A nanobody against the AbiEi antitoxin

The binder covered a mostly basic surface of AbiEi, a bacterial transcriptional regulator and type IV antitoxin, where loops rich in histidine, lysine and arginine flank an exposed methionine. It was a nanobody that met this surface with CDR2, CDR3 and one face of its framework.

Target: MLLEDGTLKKLSQGLYYYPKITAFGDSPPKEDQLVRSFLKDDRFLLTSPNTYNRLGIGTTQLYNKRTVYNHKRHGEFKLGTRIFDFRMKAHFPKQLTPEFLLVDLVNNLDALGEDKQLILKNVLDKAKNMNTKKLIKSISAYGSIKAKKVFEPLL

Starting nanobody: QVQLVESGGGLVQAGGSLRLSCAASGRTISDYDMGWFRQAPGKERESVAAIYISYGSTHYADSVKGRFTISRDNSKNTVYLQMNSLKPEDTAVYYCAALGGGSDSSGKRNDYWGQGTQVTVSS

Residues are numbered sequentially along each chain, without an antibody numbering scheme. Nothing was measured in a lab: all structures were predicted, and each effect was judged by a computed score for the interface. Every swap was in the binder and was made on the running best.

Round 1 tried Y52→W + S57→A in CDR2. Y52 had rested against target K89 and A90, while S57 grazed A90 and H91. Predicted affinity decreased sharply. No reliable pose emerged, so crowding by the larger tryptophan is only a guess.

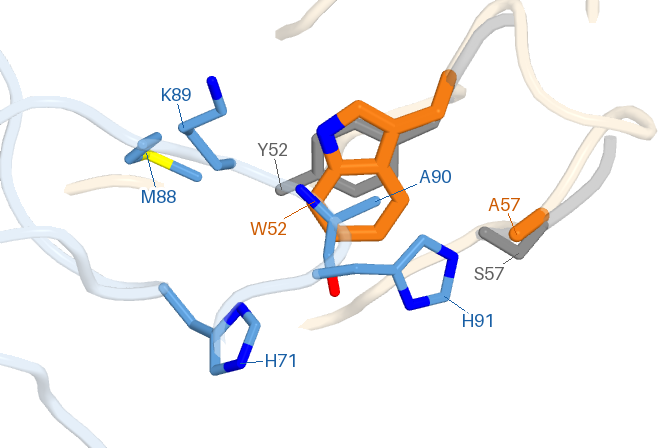
Y52→W + S57→A laid onto the earlier pose near target K89, A90 and H91, with old side chains gray, new ones orange and target residues blue. Each close-up shows one of several predicted models, with close polar atoms joined by dashes; the text counts only contacts that most of the models share.

Round 2 made Y52→E + H59→L, replacing the same tyrosine and a CDR2 histidine that lay against target H71. The pair underperformed in silico. In a shifted pose, E52 hydrogen-bonded to the backbone of target A90, L59 touched H71, M88 and A90, and binder D33 formed a salt bridge with target K89. These added contacts leave the loss unexplained.

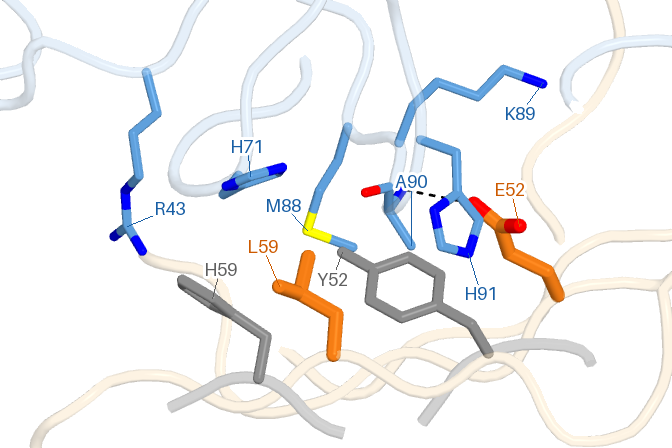
Y52→E + H59→L near target H71, M88, K89 and A90.

In round 3, A50→L + S54→Q changed two CDR2 residues: A50 just reached target M88, and S54 had no lasting contact. The predicted effect was strongly negative. L50 pressed on M88 and Q54 bonded to the target's S140 backbone, but the pose moved and framework S47 lost its hydrogen bond to target H71. The extra bulk may have displaced the binder.

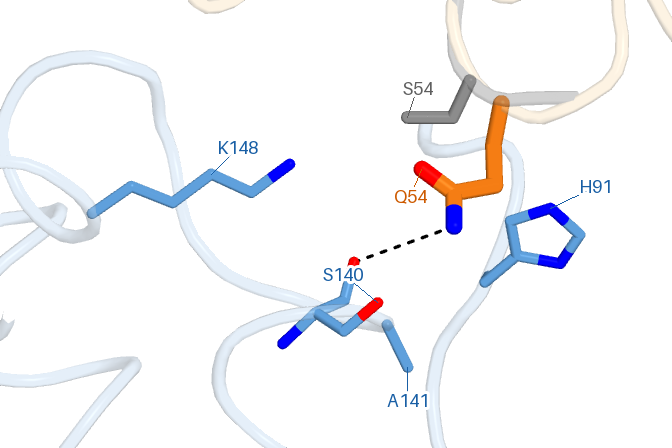
S54→Q near target S140, A141 and K148.

Round 4 combined Y52→L + L99→I, altering the contact with target K89 and A90 and the CDR3 leucine on target H74. The variant was far inferior by the score and could not be placed with confidence. Hydrophobic character alone was apparently insufficient at one or both sites.

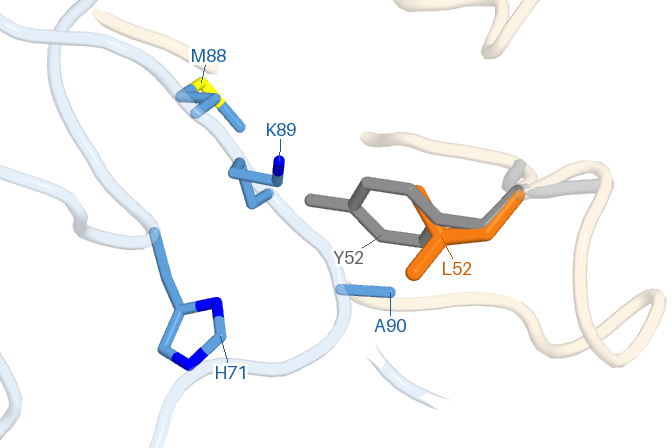
Y52→L laid onto the earlier pose near target M88, K89 and A90.

Round 5 paired Y52→F + D111→G. Besides the tyrosine on target K89 and A90, this changed a CDR3 aspartate that hydrogen-bonded to target H74 and formed a salt bridge with R87. Predicted affinity decreased steeply, and the pose was uncertain. Losing the carboxylate is a plausible cause, though the missing tyrosine hydroxyl could also have mattered.

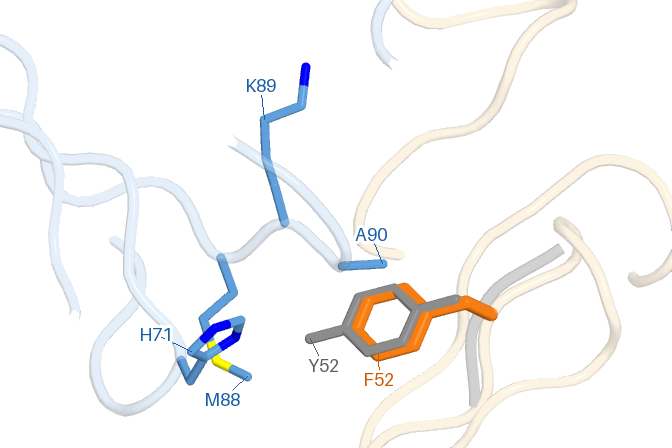
Y52→F laid onto the earlier pose beside target K89 and A90.

Round 6 tested Y52→E + S57→F, at the two positions facing target K89, A90 and H91. It outperformed the start in silico and became the running best. F57 lay against target H91, while E52 only brushed A90. Binder D33 and E44 gained salt bridges to target K89 and R73, although S47 lost its bond to target H71. Since E52 had also appeared in round 2, the difference probably came from adding F57, keeping H59, or both.

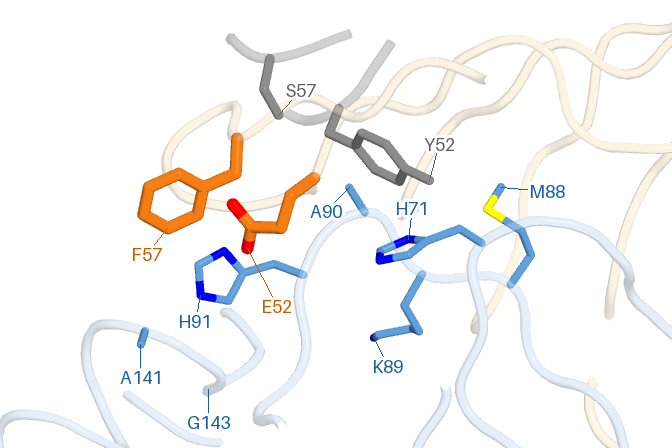
Y52→E + S57→F near target K89, A90 and H91.

Round 7 introduced I53→A + Y55→D in CDR2. I53 had leaned on target I145, and Y55 had touched and hydrogen-bonded to S140. The predicted effect was large and negative. A53 scarcely reached target I145, D55 only skimmed H91, and framework packing against R73 was lost. Both replacements were probably too short to cover this edge of the site.

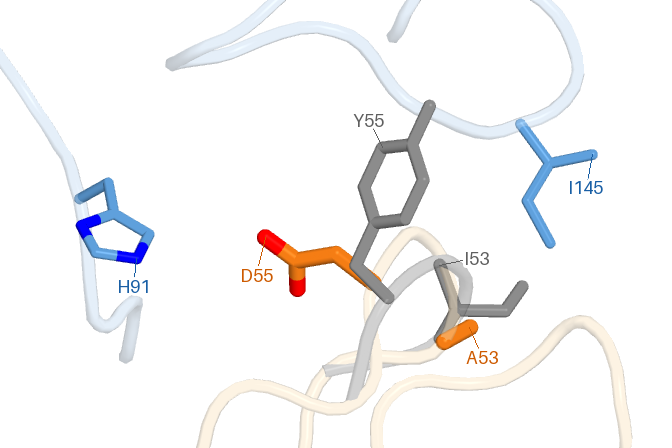
I53→A + Y55→D near target H91 and I145, with the old binder laid onto the new pose.

In round 8, L99→T + S103→K changed CDR3, where L99 covered target H74 and M88, and S103 touched D110 and bonded to the A111 backbone. The variant underperformed badly in silico. T99 kept only target H74, and K103 touched A111 without the hydrogen bond. Uncovering the methionine and losing that bond could each have contributed.

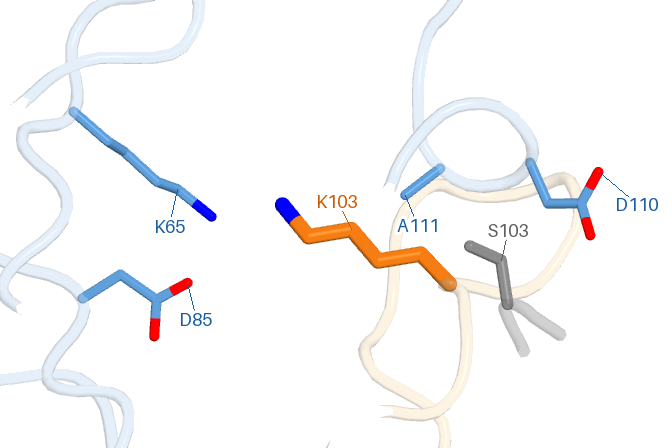
S103→K near target D110 and A111.

Round 9 made I51→L + L99→Q, changing a CDR2 residue at the fringe of target A90 and the leucine over H74 and M88. Predicted affinity decreased greatly, with no dependable pose. A polar amide may be a poor partner for methionine, but the swap at 51 could also have disturbed the loop.

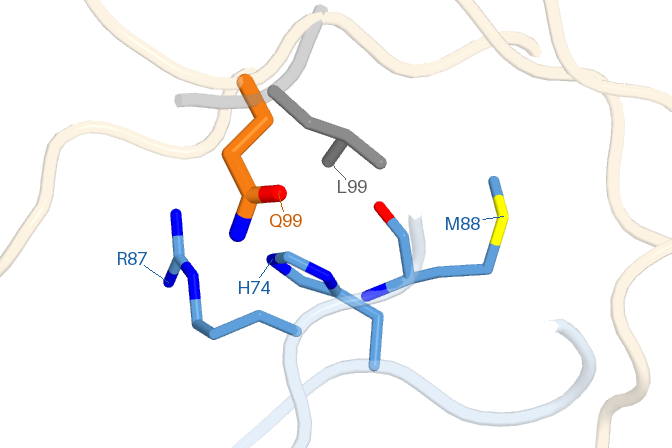
L99→Q laid onto the earlier pose near target H74, R87 and M88.

Round 10 tried S30→D + L99→W. S30, in CDR1, lightly touched target I145, and L99 sat on H74 and M88. This design was superior by the score and became the running best. W99 kept both contacts and added a hydrogen bond to the target's M88 backbone. D30 stayed marginal, but its neighbour D31 now engaged target S144 and I145. Tryptophan probably suited the site by offering a broad ring and an NH donor, though its share of the gain was not isolated.

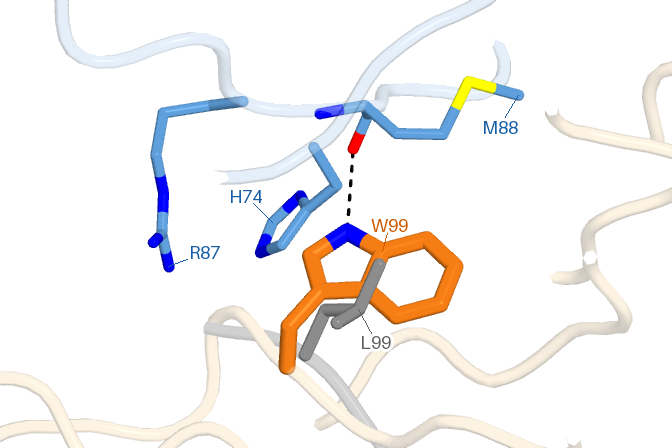
L99→W beside target H74, R87 and M88.

Round 11 applied D30→L + W99→E to the light contact with target I145 and the ring on H74 and M88. The predicted effect was heavily negative, and no trustworthy pose was found. Glutamate has neither the ring nor the donor, and would probably be costly to bury against methionine.

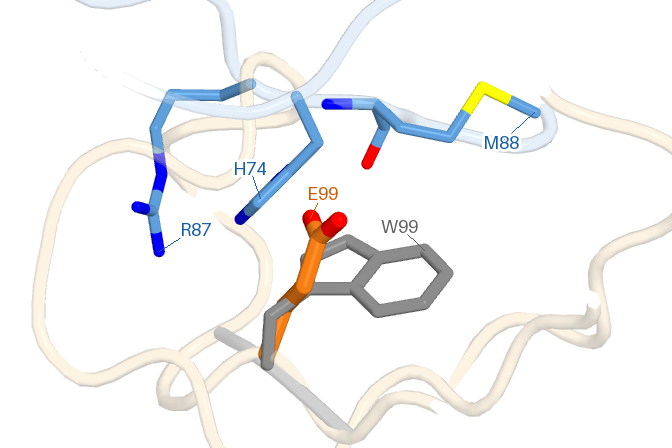
W99→E laid onto the earlier pose near target H74, R87 and M88.

In round 12, D31→S + S103→H replaced an aspartate that touched target S144 and I145 and bonded to the I145 and K146 backbone, along with the serine on target D110 and A111. Predicted affinity decreased. H103 kept the serine's contacts, but S31 only grazed target I145, and the salt bridge from binder D33 to target K89 disappeared. This suggests that D31 helped seat CDR1 in this pose.

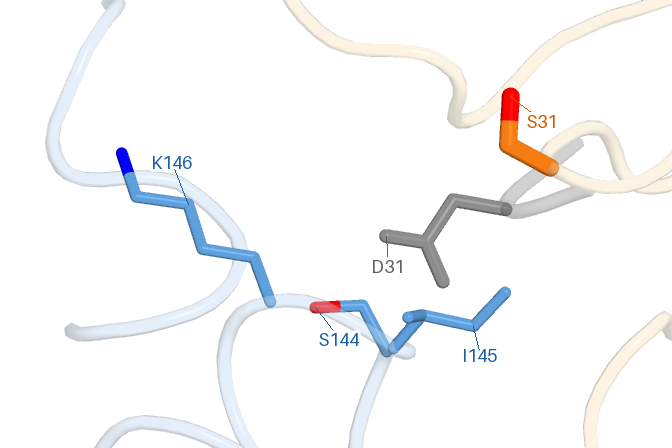
D31→S near target S144, I145 and K146.

Round 13 tested S54→F + W99→F, where S54 lay against target I145 and W99 against H74 and M88. The result was inferior by the score. F54 touched target I145 and K148. F99 preserved the packing but could not bond to the M88 backbone, which fits a role for the indole NH, although binder D31 and E52 also lost contacts.

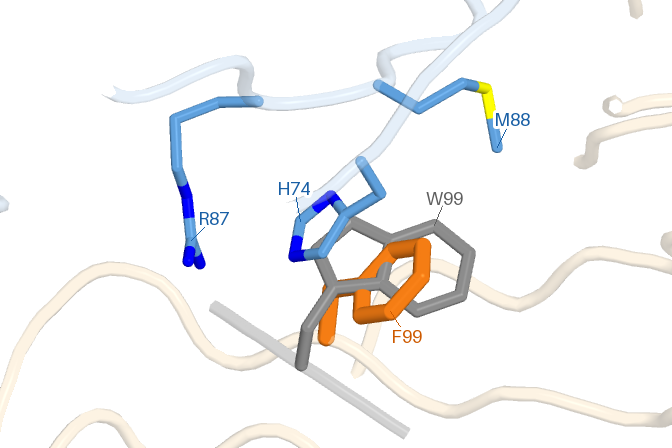
W99→F beside target H74, R87 and M88.

Round 14 combined D31→Y + D111→E, changing the aspartates that held target S144 to K146 and the H74 and R87 pair. It underperformed by a wide margin in silico and gave no credible pose. Either the bulk at 31 or the extra length at 111 may have been responsible, since the negative charge at 111 was kept.

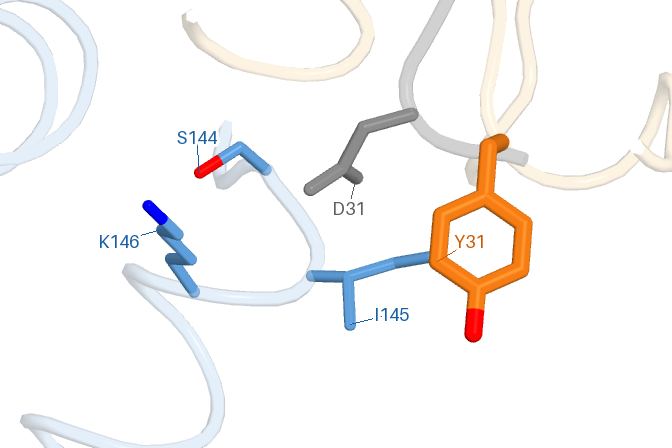
D31→Y laid onto the earlier pose near target S144, I145 and K146.

Round 15 made D31→S + R109→L. D31 again faced target S144 to K146, while R109 in CDR3 formed a salt bridge with target D85, bonded to N108 and lay against the like-charged R87. The predicted effect was negative. Neither new residue held a stable contact, so removing the possible repulsion from R87 apparently did not repay the lost bonds.

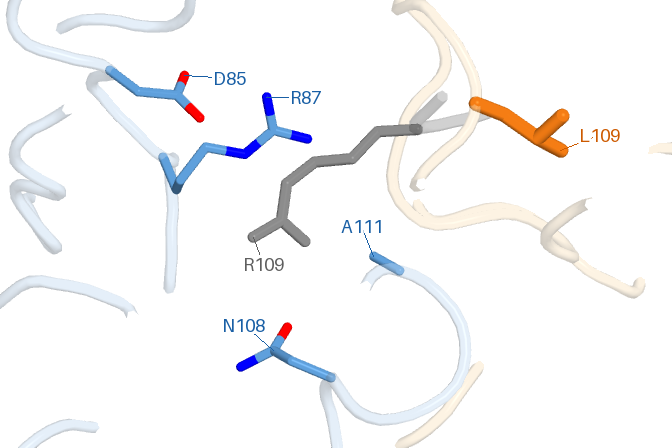
R109→L near target D85, R87 and N108.

In round 16, G107→L + D111→Q changed a CDR3 glycine that skirted target D110 and A111, and the aspartate bound to H74 and R87. Predicted affinity decreased markedly. The pose shifted, L107 found no consistent partner, and Q111 touched target H74 without the hydrogen bond or the salt bridge. Together with the glycine and glutamate variants, this suggests that both charge and length mattered at 111, though each came with a second swap.

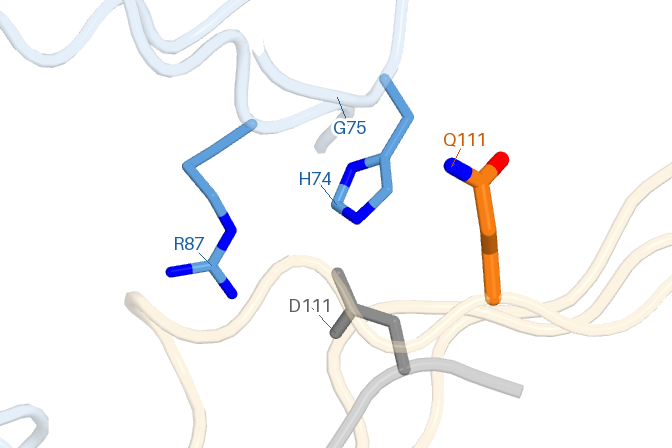
D111→Q near target H74, G75 and R87.

Round 17 tried E52→Y + S54→K. E52 had touched target A90 and hydrogen-bonded to H91, and S54 had rested on I145. The design outperformed the running best in silico and replaced it. In a shifted pose, the restored Y52 spanned target M88, K89 and A90 and bonded to the K89 backbone, while K54 made a backbone-to-backbone bond with I145. Binder Y55 gained a bond to target K89 and contacts with N107 and S144, as D31 stopped packing on S144 and I145. The gain may reflect a reseated CDR2 more than the lysine's charge.

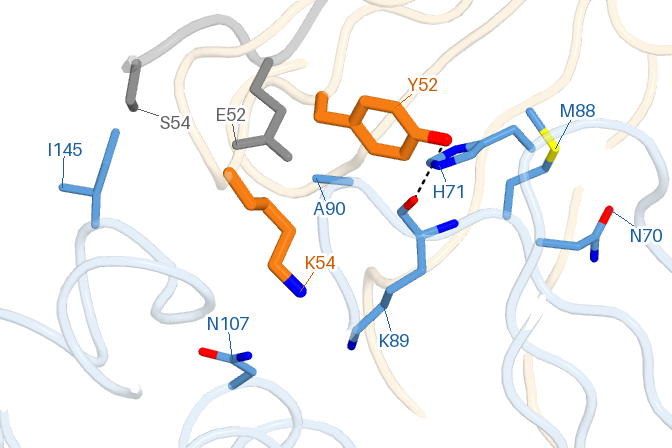
E52→Y + S54→K near target M88, K89, A90 and I145.

That design was the best overall, far superior to the start by the score and with a confidently predicted interface. It carried S30→D + S54→K + S57→F + L99→W, with tyrosine back at 52.

Final nanobody: QVQLVESGGGLVQAGGSLRLSCAASGRTIDDYDMGWFRQAPGKERESVAAIYIKYGFTHYADSVKGRFTISRDNSKNTVYLQMNSLKPEDTAVYYCAAWGGGSDSSGKRNDYWGQGTQVTVSS

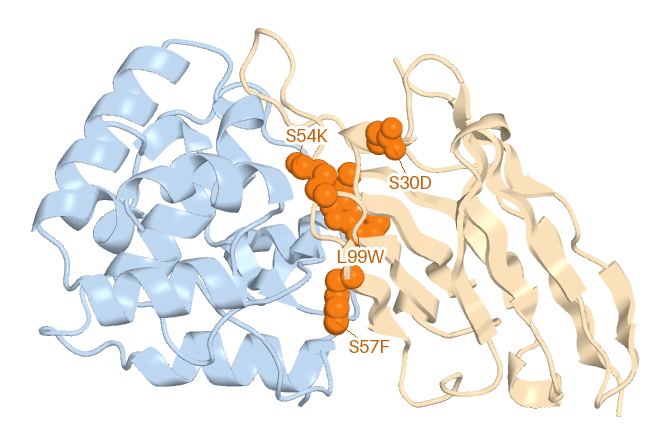
The final complex, with the target pale blue, the binder pale orange and side chains that differ from the start as orange spheres.

The predictions favored aromatic cover over target H74 and M88, supplied by binder F37 and W99, with the tryptophan also bonding to the backbone. They favored a short acid at 111 for target H74 and R87, arginine at 109 for D85, and a small polar residue at 103 near A111. In CDR2 they favored tyrosines at 52 and 55 and phenylalanine at 57 along target M88 to H91, while framework R45 and S47 bonded to R73 and K72. Although swaps were only tested in pairs, the predictions argued against shrinking I53 and Y55, enlarging A50, replacing D31 or D111, and putting a nonaromatic polar side chain at 99.